The target is a DUF2911 domain-containing protein from Flammeovirgaceae.

Target sequence: MSKFRNHFTGILIISILIIQSSCQKASPSQSLSETINGVTVKIDYHSPSVKGRDVWGSLVPYNEVWRTGANEATTFEVDQLVLVNGKKLPAGKYALFTIPGENNWEVIFNQNWDQWGKYDYDKAKDQLRIKVSSQTGQTFTEQMTFEITKDGTITFKWEALSLQFEVKPAH

Starting binder sequence: SIAEEYGLSGYPKMTPEEQEVMKEVLAEVEASPEAQAIRAEAEAAGESESELRRRLRREVLYPRMARQEEFDVQ

Nothing here is measured in a lab: every structure and outcome is a computed prediction.

## Variant 1: R54H and M65L

Both swaps lie in binder helix 4. The starting design has no reliable placement on the target, so its R54 and M65 have no contacts to assign.

Together the swaps are predicted to boost binding. H54 rests against target W113 and D114 and hydrogen-bonds to the aspartate, while L65 meets target W116. A compact polar ring and a branched hydrophobic side chain plausibly suit these tryptophan surfaces, though their contributions cannot be separated. This variant becomes the current lead.

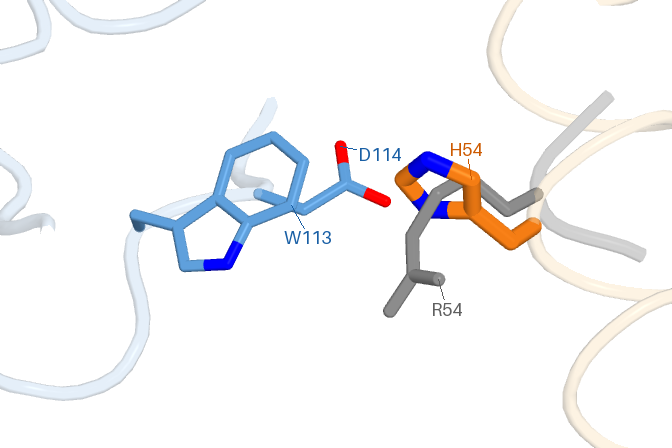
Binder swap R54H, with the old side chain gray, the new one orange, and target W113 and D114 blue. Only one of the repeated predictions is pictured each time, with dashes for its possible hydrogen bonds; the text goes by what most predictions agree on, which may be fewer bonds.

## Variant 2: R57Y and V73W

In binder helix 4, R57 forms salt bridges with target D114 and D120 and a hydrogen bond to the D114 backbone. V73, in the binder's tail loop, contacts target P48, L59 and W66, and its backbone hydrogen-bonds to W66 and R67.

Predicted affinity falls sharply, and the binder no longer has a credible docked position. Tyrosine cannot replace arginine's charge between two aspartates, and tryptophan may be too bulky for the valine's site. Either could be responsible.

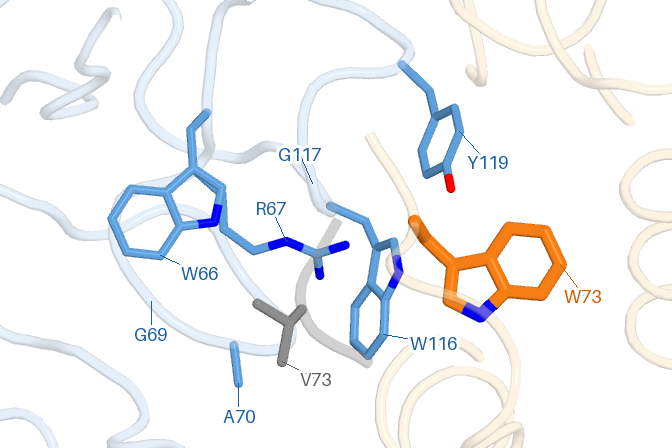
Binder swap V73W, laid onto the earlier design's pose, with target residues including W66, R67 and W116.

## Variant 3: V73Q

The same binder valine, lying against target P48, L59 and W66, now changes alone.

This variant comes out far ahead in the prediction and becomes the current lead. Q73 itself only grazes target R67, but its neighbors rearrange. Binder Q74 gains a hydrogen bond to target W66 and contact with A70. Binder F71 loses its backbone hydrogen bond to target R67, and binder D72 gives up a salt bridge to target R53 and a backbone pairing with N71. A polar residue may let the tail settle more favorably, although this exchange of contacts does not clearly explain so large a gain.

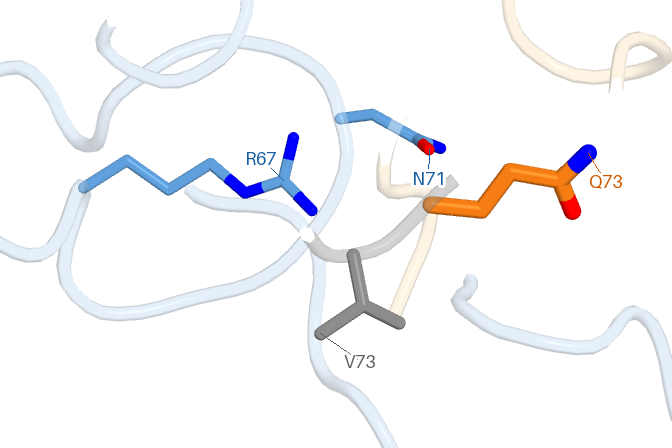
Binder swap V73Q near target R67 and N71, with the old binder laid onto the new pose.

## Variant 4: Y62Q and L65K

On binder helix 4, Y62 lies against target E72, D114 and W116 and hydrogen-bonds to D114. Binder L65 touches the same tryptophan.

The pair ranks far lower, with no dependable binding arrangement. Replacing a ring and a hydrophobic side chain with flexible polar ones probably strips away the packing around target W116.

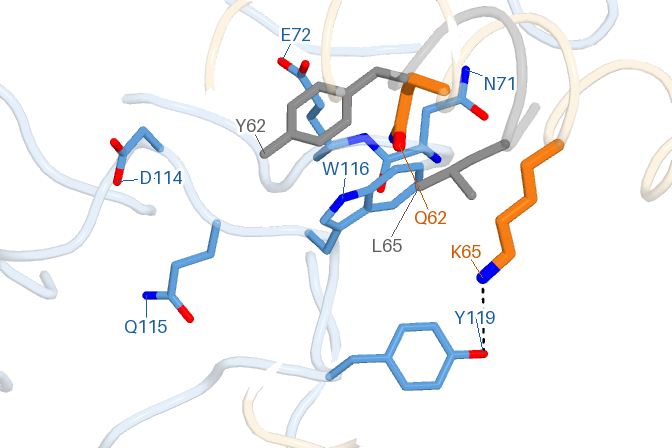
Binder swaps Y62Q and L65K, with target residues including E72, D114 and W116.

## Variant 5: H54F and Y62L

Binder H54 and Y62 both hydrogen-bond to target D114 from helix 4. The histidine also contacts target W113, and the tyrosine contacts target E72 and W116.

These swaps are predicted to diminish binding greatly, and the binder's placement becomes uncertain. Neither new side chain can form a hydrogen bond, which suggests that hydrophobic packing alone is insufficient around target D114.

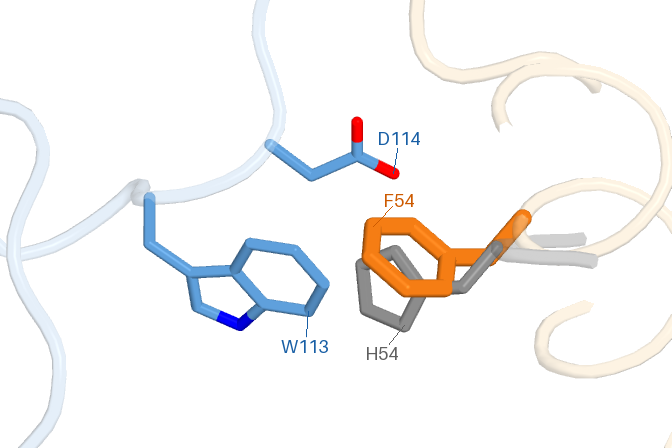
Binder swap H54F, laid onto the earlier design's pose, beside target W113 and D114.

## Variant 6: S9G and F71Y

S9, in a loop near the binder's N-terminus, makes a backbone hydrogen bond to target D120. In the binder's tail, F71 leans on target Y119.

The variant comes out far behind in the prediction. The binder shifts, and neither new residue keeps a steady contact. Hydrogen bonds from binder G10, E18 and Q74 to target D120, Y119 and W66, respectively, disappear. Instead, binder M22 meets target Y119 and binder E69 forms a salt bridge with target R67. Glycine may loosen the loop, or the added hydroxyl may fit poorly where the phenylalanine sits.

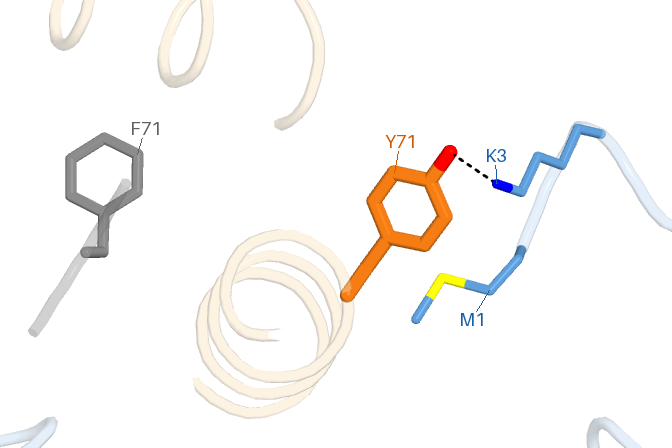
Binder swap F71Y with target M1 and K3, the old binder laid onto the new pose.

## Variant 7: G10Q and M14W

Both are binder loop positions. G10 hydrogen-bonds through its backbone to target D120, and M14 touches target Y119.

Predicted affinity falls. Q10 keeps the backbone bond and adds packing against target D120, while W14 contacts target Y119 and hydrogen-bonds to its backbone. These added contacts do not explain the decline, though larger side chains could strain the loop.

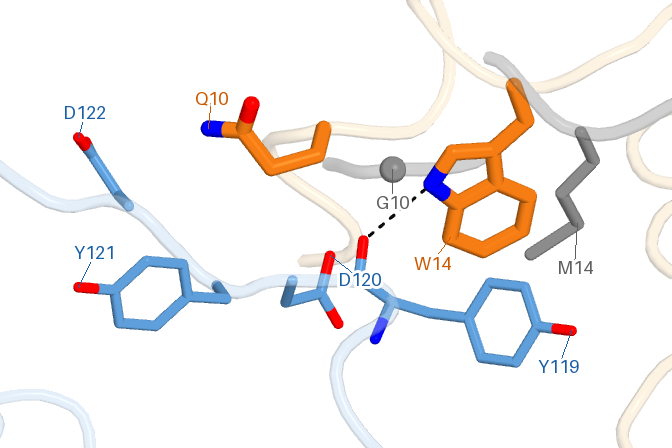
Binder swaps G10Q and M14W, with target Y119, D120, Y121 and D122.

## Variant 8: Y62F and A66I

Binder Y62 contacts target E72, D114 and W116, with a hydrogen bond to D114. One turn along helix 4, A66 only brushes target N71 and W116.

The result ranks far below the current lead, and no trustworthy pose emerges. Phenylalanine keeps the ring but lacks the hydroxyl, so the lost hydrogen bond is a plausible cause. Crowding by isoleucine is another.

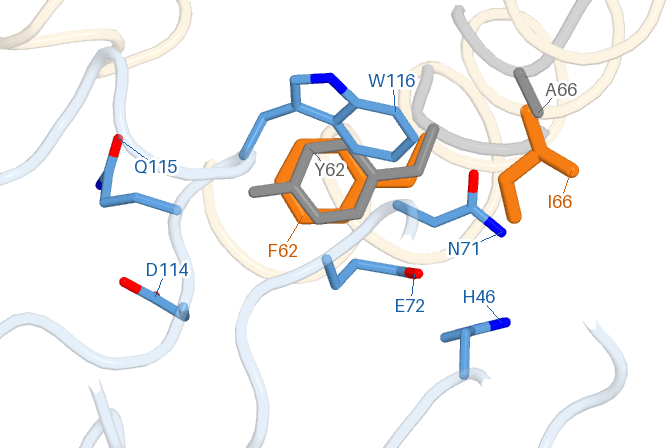
Binder swaps Y62F and A66I, with target residues including N71, E72, D114 and W116.

## Variant 9: Y62N and F71V

Two binder rings are replaced: Y62, which sits against target E72, D114 and W116, and F71, which meets target Y119.

Predicted affinity drops steeply, leaving the docking unresolved. Asparagine can hydrogen-bond but probably lacks tyrosine's reach and packing surface. Valine likewise offers target Y119 less surface than phenylalanine does.

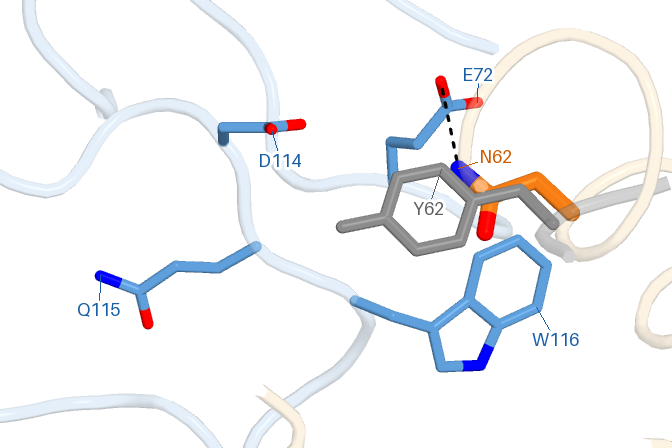
Binder swap Y62N, with target E72, D114, Q115 and W116.

## Variant 10: R58E

From binder helix 4, R58 lies along target W113 and D114 and forms a salt bridge with the latter.

This single swap is predicted to diminish binding severely, and the binder cannot be placed with confidence. Reversing the charge likely turns attraction to target D114 into repulsion.

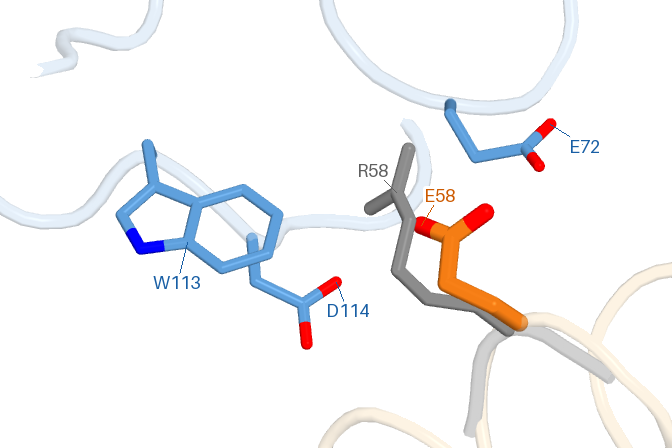
Binder swap R58E, laid onto the earlier design's pose, with target E72, W113 and D114.

## Variant 11: H54R and E70L

Binder H54, which contacts target W113 and hydrogen-bonds to D114, reverts to the starting arginine. E70, in the binder's tail, makes only glancing contact with target Y119.

The pair comes out behind in the prediction. R54 still touches target W113 but loses D114, and L70 has no lasting contact. This fits the idea that histidine's geometry serves position 54 better than a long cationic side chain, although E70L may share the cost.

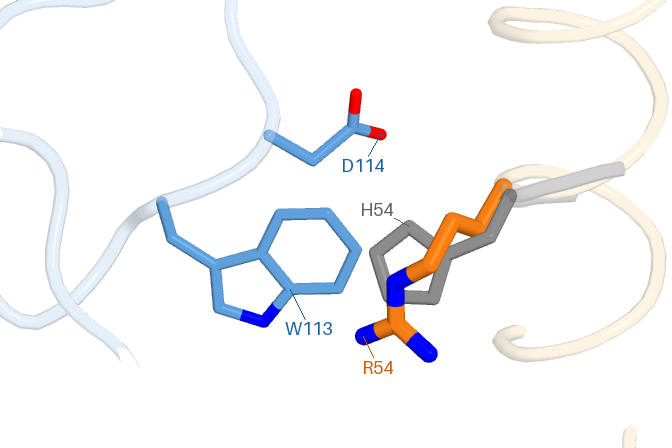
Binder swap H54R beside target W113 and D114.

## Variant 12: D72S

In the current lead, tail residue D72 engages target R67 through packing, a salt bridge and a backbone hydrogen bond.

Predicted affinity is essentially unchanged, and the swap is not carried forward. S72 just skims target N71, while binder Q73 gains a backbone hydrogen bond to target R53. The tail seems able to trade one polar contact for another, making this salt bridge dispensable.

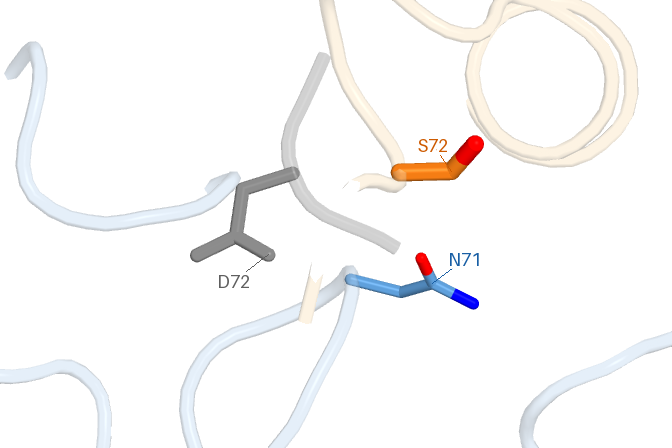
Binder swap D72S near target N71, with the old binder laid onto the new pose.

## Variant 13: R57Y and A66G

Within binder helix 4, R57 bridges target D114 and D120, and A66 lightly touches target N71 and W116.

The prediction puts this variant far behind, without a convincing pose. Both variants containing R57Y fare this way, which points toward the lost salt bridges. The swap is not isolated, however, and glycine may also destabilize the helix.

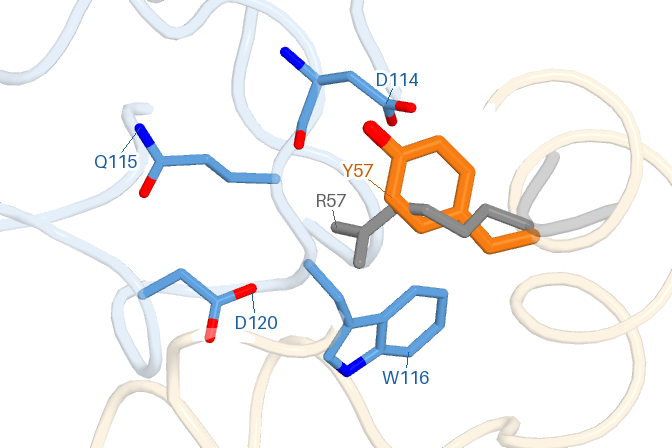
Binder swap R57Y, laid onto the earlier design's pose, with target D114, Q115, W116 and D120.

## Variant 14: Q73L and Q74S

At the binder's C-terminus, Q73 scarcely reaches target R67, while Q74 hydrogen-bonds to target W66 and rests on A70.

This combination ranks lower. L73 packs against target R67 and W116 and makes backbone hydrogen bonds to R67 and N71. S74 has only faint contacts, including target P48, R53 and A70. Shortening the terminal side chain may cost more than leucine adds, or position 73 may simply favor a polar residue.

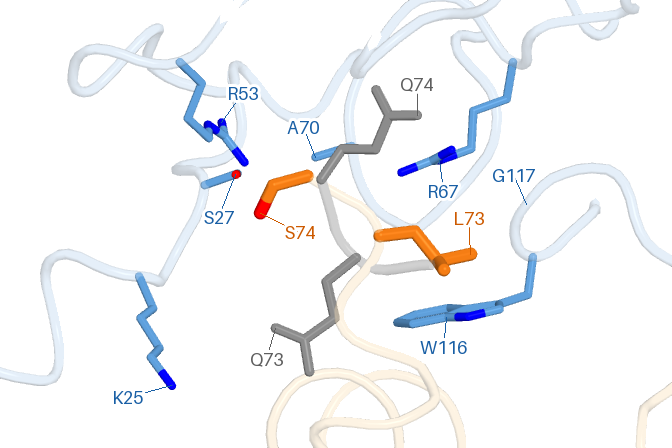
Binder swaps Q73L and Q74S, with target residues including R53, R67, A70 and W116.

## Variant 15: R58M

Binder R58, with its packing on target W113 and salt bridge to D114, gives way to a long, uncharged side chain.

Predicted affinity falls a long way, and again no reliable complex forms. Since both methionine and glutamate fare so poorly, repulsion alone cannot account for the pattern. The position probably needs its positive charge beside target D114.

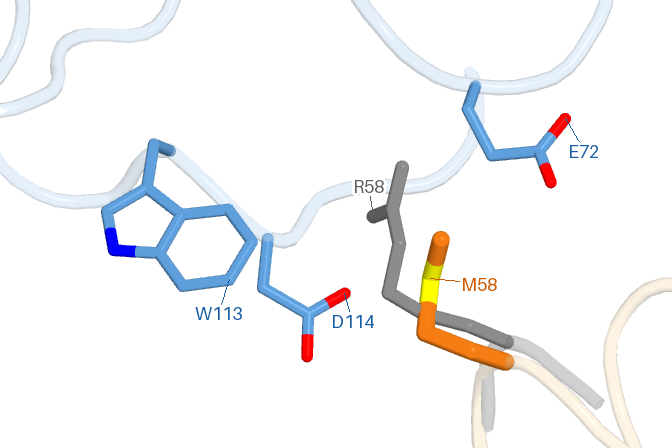
Binder swap R58M, with target E72, W113 and D114.

## Variant 16: E24R and E43R

E24 sits in binder helix 2 and E43 in helix 3. Neither has a consistent contact with the target.

Predicted affinity rises, and this variant becomes the current lead. Neither arginine holds a target contact, so direct interactions do not explain the gain. A less negative binder may better suit the acidic patch around target D114 and D120, or the swaps may favor the binder's own fold.

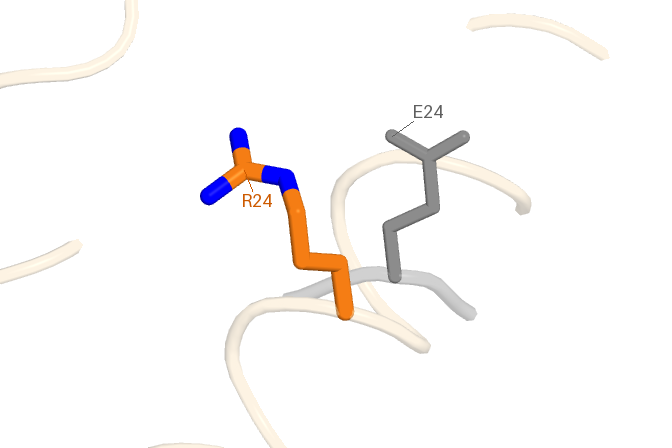
Binder swap E24R, with no target residue close enough to be drawn.

## The resulting design

The best design overall is variant 16, which carries E24R, E43R, R54H, M65L and V73Q. It ranks far higher than the start, and its interface is predicted with confidence.

Final binder sequence: SIAEEYGLSGYPKMTPEEQEVMKRVLAEVEASPEAQAIRAEARAAGESESELRHRLRREVLYPRLARQEEFDQQ

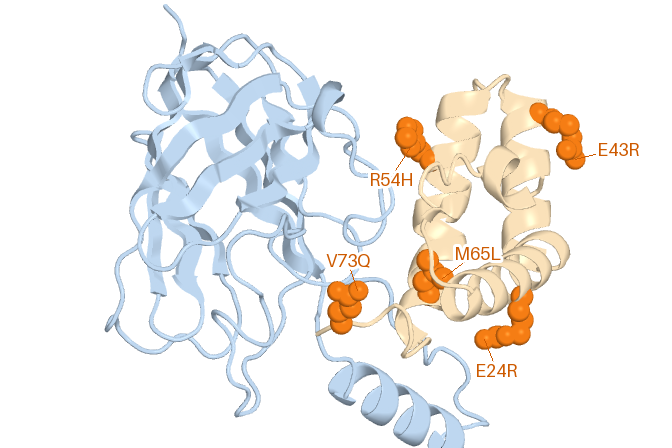
The whole final complex, with the target pale blue, the binder pale orange, and side chains that differ from the start as orange spheres.

The predictions favor a binder whose helix 4 engages the target loop from W113 to D120, with binder H54, R57, R58 and Y62 converging on target D114. The clearest case is for arginine at binder position 58, supported by single swaps. Paired swaps suggest arginine at 57, a compact hydrogen-bonding ring at 54, tyrosine's ring and hydroxyl at 62, and leucine at 65 against target W116.

Around this core, binder S9 and G10 hold target D120 through backbone hydrogen bonds. Binder M14, E18 and F71 surround target Y119, with E18 supplying a hydrogen bond and F71 also reaching target W116. In the binder's tail, the predictions tolerate serine at 72 and favor glutamine at 73 and 74. In the final model, binder Q74 contacts target P48, G69 and A70 and makes a backbone hydrogen bond to target R53. Away from the interface, arginines at binder positions 24 and 43 are favored as a pair.

The predictions argue against removing the positive charges or hydrogen bonds around target D114, or thinning the packing on target W116. More tentatively, they disfavor extra bulk at binder positions 10, 14 and 66, new glycines at 9 and 66, and replacing binder F71.